Reading the interface between a nanobody and IscA

How does a nanobody hold on to a surface where oily, polar and charged groups lie side by side? The site in question is on IscA, an Fe-S cluster assembly iron-binding protein from Cytophagales. It consists mostly of beta strands and their neighboring loops, so a binder must cover nonpolar side chains while finding partners for any charges and backbone groups it buries. All structures and binding effects described here come from models, and none is an experimental observation.

The target sequence, possibly one domain of the protein: MKLRFEDHSLRLRLSEEEVQQFAQAGRVAVTVPLGPTAADHLTYALERAENEEFRITHGAGAITVKVPATLAHHWTSTDQNGLTATLMMAQDQPLKILIEKDLDCRH

The starting nanobody: QVQLVESGGGLVQSGDSLRLSCTASGRTSGILVMGWYRQAPGKRRELVADITTTGFPIYADSVKGRFTISRDNTKDTVYLQMNSLKPEDTAVYYCNAEDRGTGIQYWGKGTQVTVSS

Residues are numbered sequentially along each chain, with no antibody numbering scheme. Mutations are always in the binder. Each variant is built on the reference, the best design so far, and compared with it.

What does F56L do in CDR2? It is predicted to diminish binding. The binder's phenylalanine rests against target H8, Q93 and P94, whereas the leucine variant has no reliable modelled position on the target. A flat ring probably covers histidine and proline better than a smaller, branched side chain can.

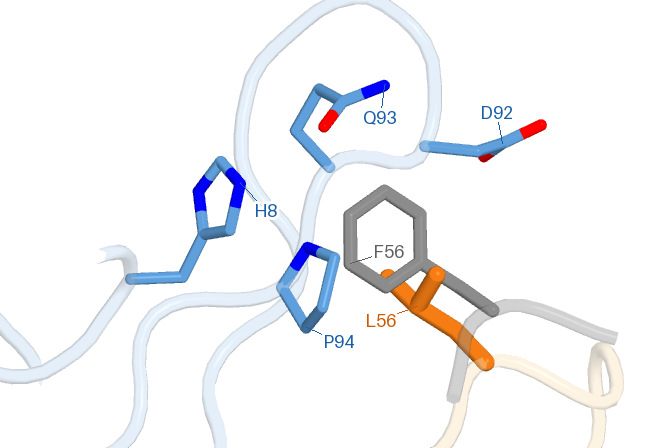
F56L near target H8, Q93 and P94, with the old side chain gray, the new one orange and target residues blue. Only one of the repeated predictions is pictured each time, with dashes for its possible hydrogen bonds; a bond that most other predictions lack is treated as absent in the text.

How does G101Y in CDR3 fare? It underperforms in silico. The glycine's backbone forms a hydrogen bond with that of target F54, and with tyrosine the model cannot settle on a complex. Glycine reaches backbone angles that other residues find costly, so the loop's shape may suffer.

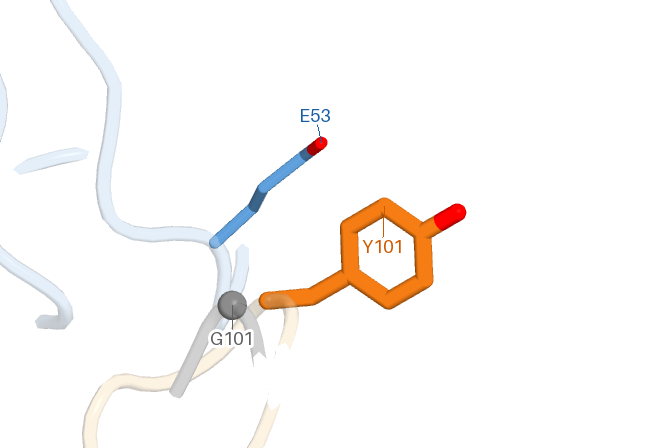
G101Y beside target E53.

What follows from D50G+G103R, in CDR2 and CDR3? The pair is predicted to be damaging, and its placement is uncertain. Binder D50 has a salt bridge to target K96, which glycine cannot make. Arginine meanwhile brings a charge to where binder G103 only grazes target F54, L71, T84 and A85. Either mutation could be responsible.

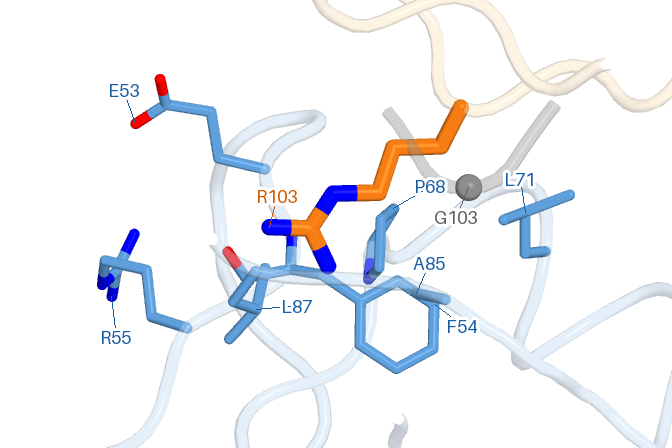
G103R laid onto the earlier design's pose, near target F54, R55, L71, A85 and L87.

And G103D by itself? This variant is predicted to diminish binding, with no dependable docking arrangement. The target surface beside the glycine is largely nonpolar, and an aspartate there would probably shed water without gaining a compensating partner.

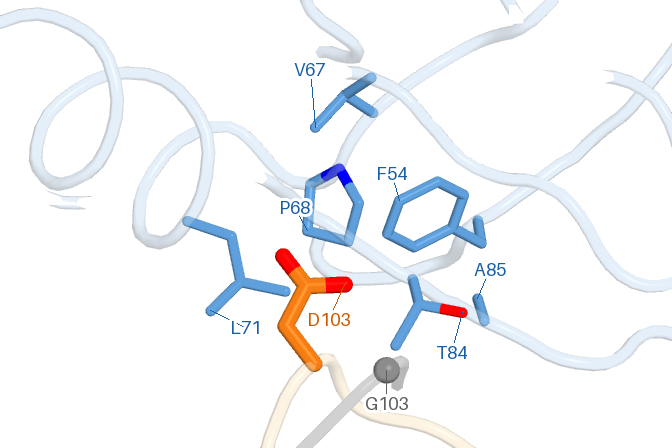
G103D laid onto the earlier design's pose, near target F54, L71, T84 and A85.

How does D50L+Q105P compare with the reference? It underperforms in silico, and its binding mode is unresolved. Leucine cannot replace the salt bridge to target K96. In CDR3, proline removes the glutamine that hydrogen-bonds to the backbone of target T84, and it also constrains the binder's chain. The two possible costs cannot be separated.

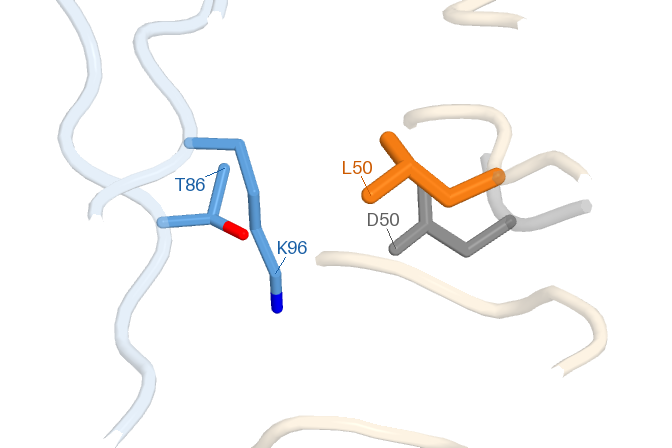
D50L near target T86 and K96.

What about I58T+G101E, in CDR2 and CDR3? The prediction is that the pair is damaging. Binder I58 only brushes target H8, P94 and K96, while binder G101 has its backbone bond to target F54. The variant yields no trustworthy complex to inspect. Losing glycine could again disturb the loop, although the smaller, more polar threonine may contribute too.

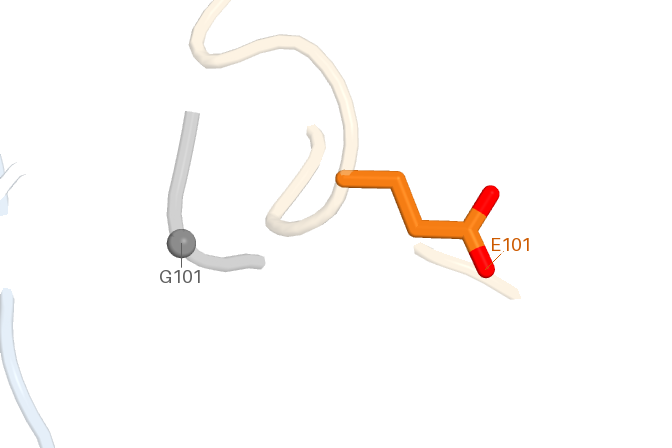
G101E laid onto the earlier design's pose, with no target residue close enough to be drawn.

What is the effect of L32F in CDR1? It is predicted to diminish binding. The leucine lies against target T86 and M88, and with phenylalanine the binder finds no clear seat. Both side chains are hydrophobic, so the rigid ring's shape is a plausible cause.

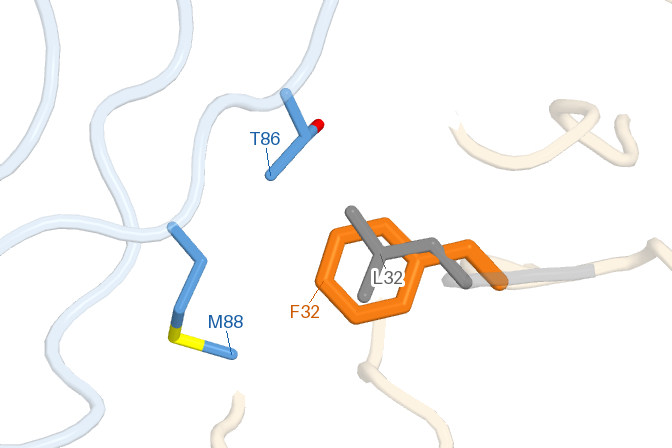
L32F near target T86 and M88.

Where does F56I+G103M rank? It underperforms the reference in silico and gives no convincing pose. Isoleucine removes the ring that covers target H8, Q93 and P94. Methionine could in principle suit the nonpolar surface around target F54 and L71, but its own effect is hidden by the accompanying mutation.

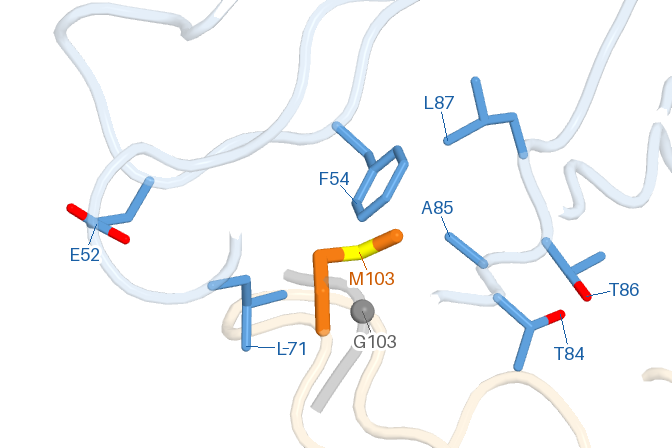
G103M laid onto the earlier design's pose, near target F54, L71, A85 and L87.

What does Q105H do in CDR3? It is predicted to boost binding, and the variant becomes the reference. Like glutamine, histidine forms a hydrogen bond to the backbone of target T84, but it also packs against that residue. The gain probably comes from adding a compact ring while preserving the polar contact.

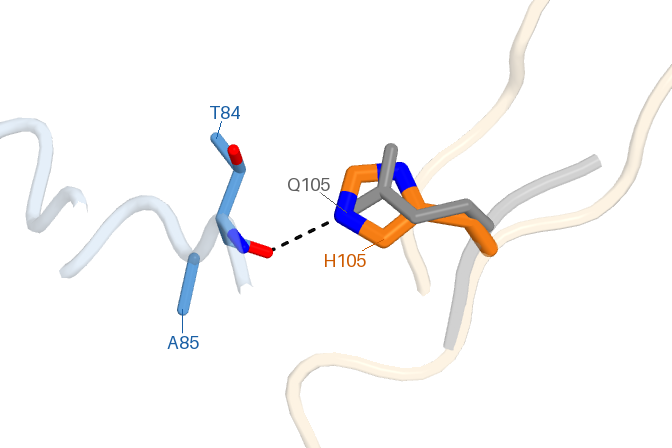
Q105H near target T84 and A85.

How is D50N received in CDR2? It is predicted to be severely damaging, and the complex is no longer well defined. Asparagine is about the size of aspartate but lacks its negative charge, so it cannot form the salt bridge to target K96. This points to the charge as the important feature, in keeping with the earlier variants that place glycine or leucine here.

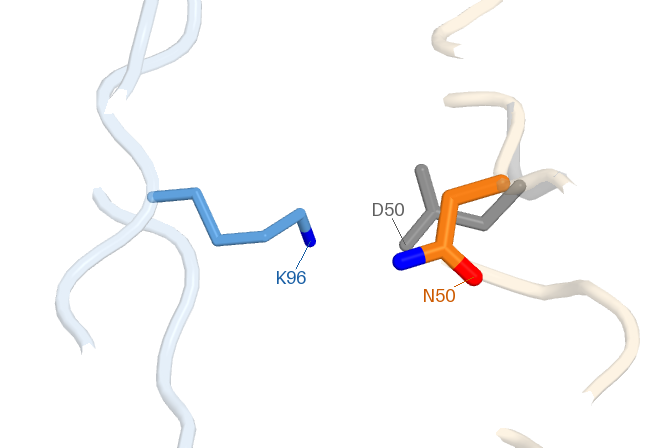
D50N laid onto the earlier design's pose, beside target K96.

What happens with G103Y in CDR3? It outperforms the reference in silico and is carried forward along with Q105H. Where glycine hardly reaches the target, tyrosine packs against target F54, L71, A85 and L87. A broad ring appears to fill a nonpolar space for which aspartate is poorly suited.

Other contacts shift as well. Framework R44 of the binder gains a salt bridge to target E100, while coming close to the like charge of target R13. The backbone bond from binder G101 to target F54 disappears, so that bond is evidently dispensable in this setting.

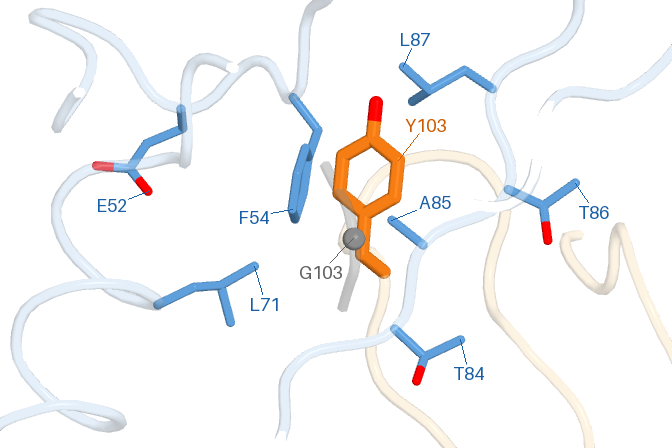
G103Y near target F54, L71, A85 and L87.

What comes of F56Y+Y103L? The combination is predicted to diminish binding sharply, and the model cannot place it with assurance. One mutation adds a hydroxyl to the ring beside target H8, Q93 and P94. The other replaces the ring on target F54, L71, A85 and L87 with a shorter side chain. Poorer filling of that patch is plausible, but neither mutation is tested alone.

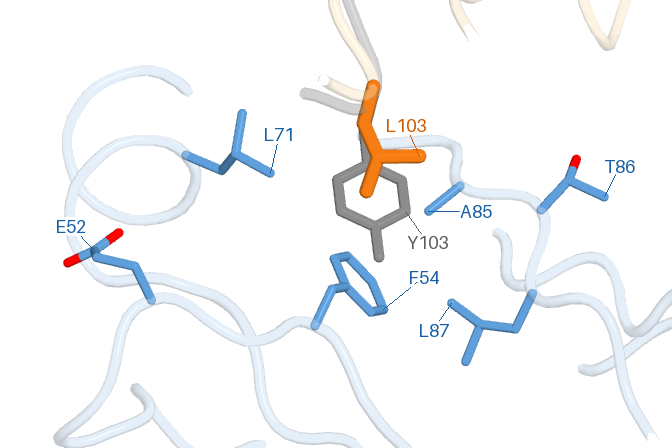
Y103L near target F54, L71, A85 and L87.

How does V33S+F56S, in CDR1 and CDR2, perform? It underperforms by a wide margin in silico. Binder residue 33 trades packing on target T86 for a hydrogen bond to target K96, and serine at binder position 56 makes only glancing contact with target H8 and P94.

The framework also shifts: binder L47 moves from target K96 to L98, and binder D61 and K64 gain salt bridges to target R4 and E6, respectively. These new polar contacts apparently cannot make up for the lost nonpolar packing.

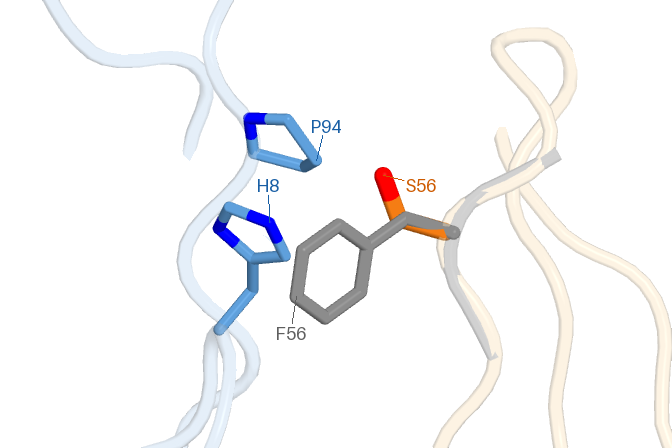
F56S near target H8 and P94, with the old binder laid onto the new pose.

What does F56L do now that the reference carries G103Y+Q105H? It is again predicted to be damaging. This time the complex can be examined: leucine keeps the contact with target P94 but loses those with H8 and Q93. That supports the inference that phenylalanine's reach matters as well as its hydrophobicity.

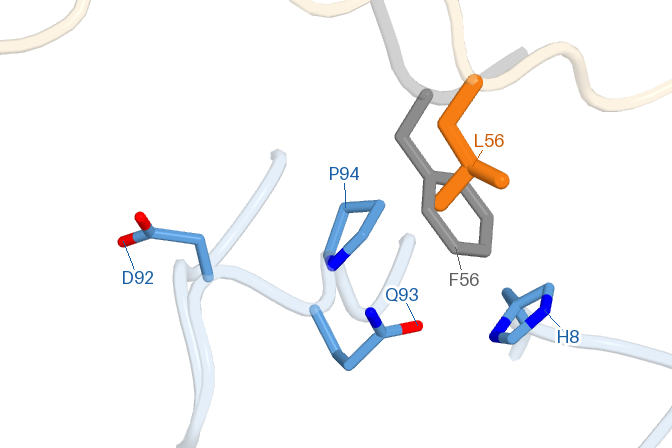
F56L near target H8, D92, Q93 and P94.

And E98D in CDR3? A large drop in binding is predicted. The binder's glutamate packs on target A85 and T86 and hydrogen-bonds to both the backbone and the side chain of T86. Aspartate has the same charge but is one methylene shorter, and it scarcely reaches T86. The salt bridge from binder R44 to target E100 is lost too. Length seems essential for delivering the carboxylate to the strand.

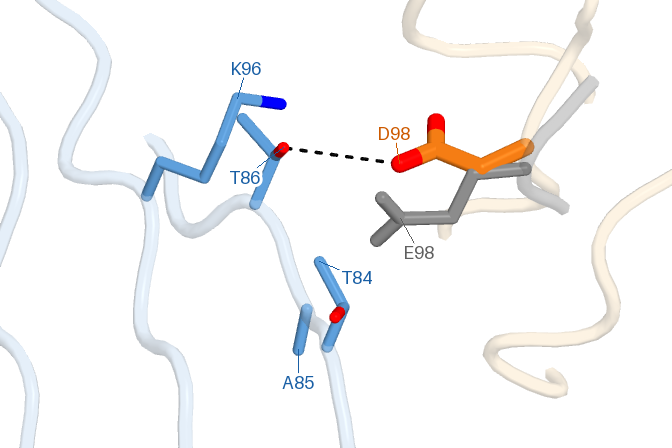
E98D near target T84, A85, T86 and K96.

What is the result of V33F in CDR1? It underperforms heavily in silico, leaving the docking in doubt. Valine fits against target T86, and the much larger phenylalanine probably crowds this spot. Together with the earlier serine variant, this suggests a preference for a small nonpolar side chain, although the serine is never tested alone.

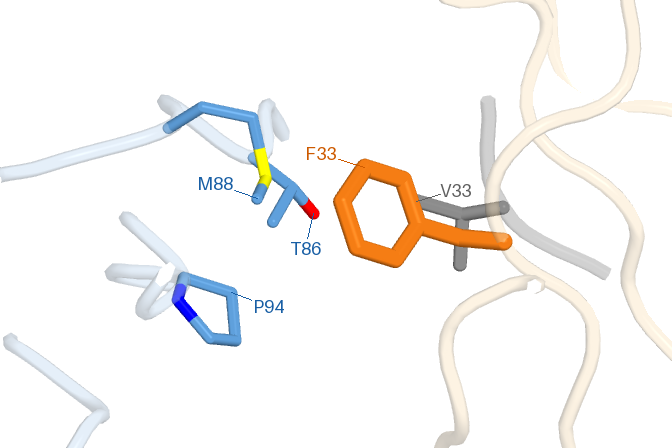
V33F near target T86, M88 and P94.

How does L32R+I58Y, in CDR1 and CDR2, turn out? It is predicted to be advantageous and becomes the new reference. Arginine keeps leucine's contact with target M88, presumably through its hydrocarbon stem, but gives up target T86. Binder I58 by now packs on target P94 and K96, and the tyrosine replacing it lies against target S9 and K96, where a ring can cover the lysine's long stem.

Binder D61 also gains a salt bridge to target R4 and leaves the like charge of target D7. In exchange, binder F56 loses contact with target Q93, and binder E98 loses its bond to the side chain of target T86. The benefit cannot be assigned to either mutation alone.

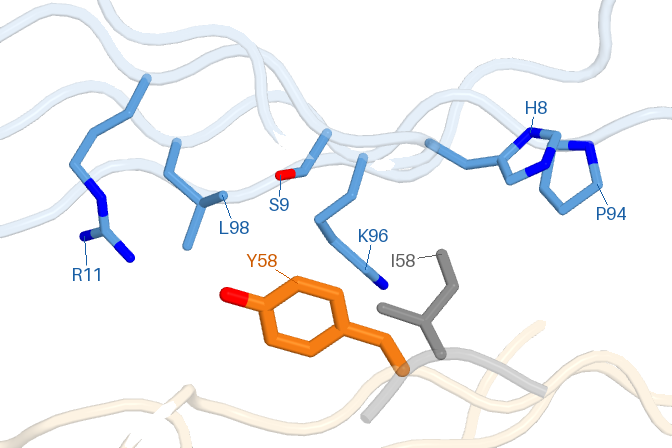
I58Y near target H8, S9, R11, P94, K96 and L98.

What does R32I+T52L, also in CDR1 and CDR2, bring? It is predicted to diminish binding. Isoleucine makes no lasting contact with the target, where arginine rests on target M88. Leucine keeps threonine's contact with target P94 and adds M88, and binder E98 regains its side-chain bond to target T86. With contacts both gained and lost, the reason for the decline is unclear.

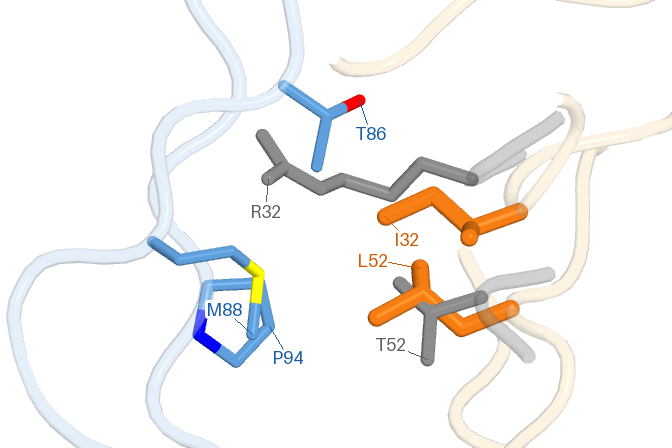
R32I+T52L near target T86, M88 and P94.

The best design overall is therefore the one carrying L32R+I58Y+G103Y+Q105H. It greatly outperforms the starting nanobody in silico, though its modelled interface is only moderately certain.

Its sequence: QVQLVESGGGLVQSGDSLRLSCTASGRTSGIRVMGWYRQAPGKRRELVADITTTGFPYYADSVKGRFTISRDNTKDTVYLQMNSLKPEDTAVYYCNAEDRGTYIHYWGKGTQVTVSS

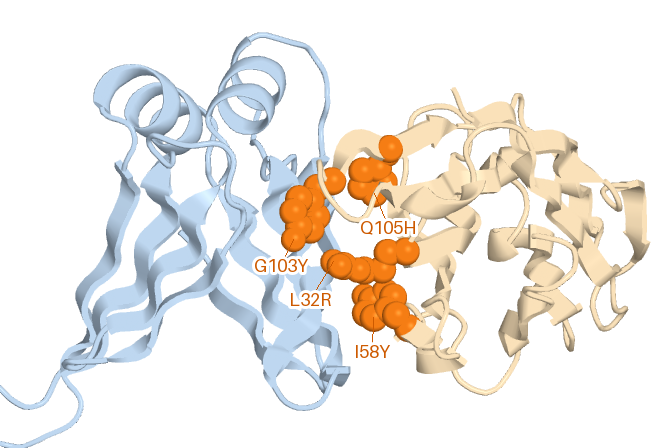
The whole final complex, with the target pale blue, the binder pale orange and side chains that differ from the start shown as orange spheres.

For this target, the predictions favor aromatic cover at the nonpolar patches: tyrosine at binder position 103 against target F54, A85 and L87, and phenylalanine at binder position 56 against target H8 and P94. They also favor precisely placed polar groups. Binder D50 supplies a negative charge for target K96, binder E98 is long enough to reach the backbone of target T86, and binder H105 both bonds to and packs on target T84. A small valine suits binder position 33. Binder R32 on target M88 and binder Y58 on target S9 and K96 are favored as a pair, while the framework adds salt bridges to target R4, E6 and D7.

The predictions argue against neutralizing binder D50, shortening E98, shrinking F56, putting aspartate at position 103 or placing phenylalanine at 32 or 33, and they give no support to replacing binder G101. In these models, extra bulk pays where the target offers room, and even a chemically similar substitution can be costly if it loses the necessary charge or reach.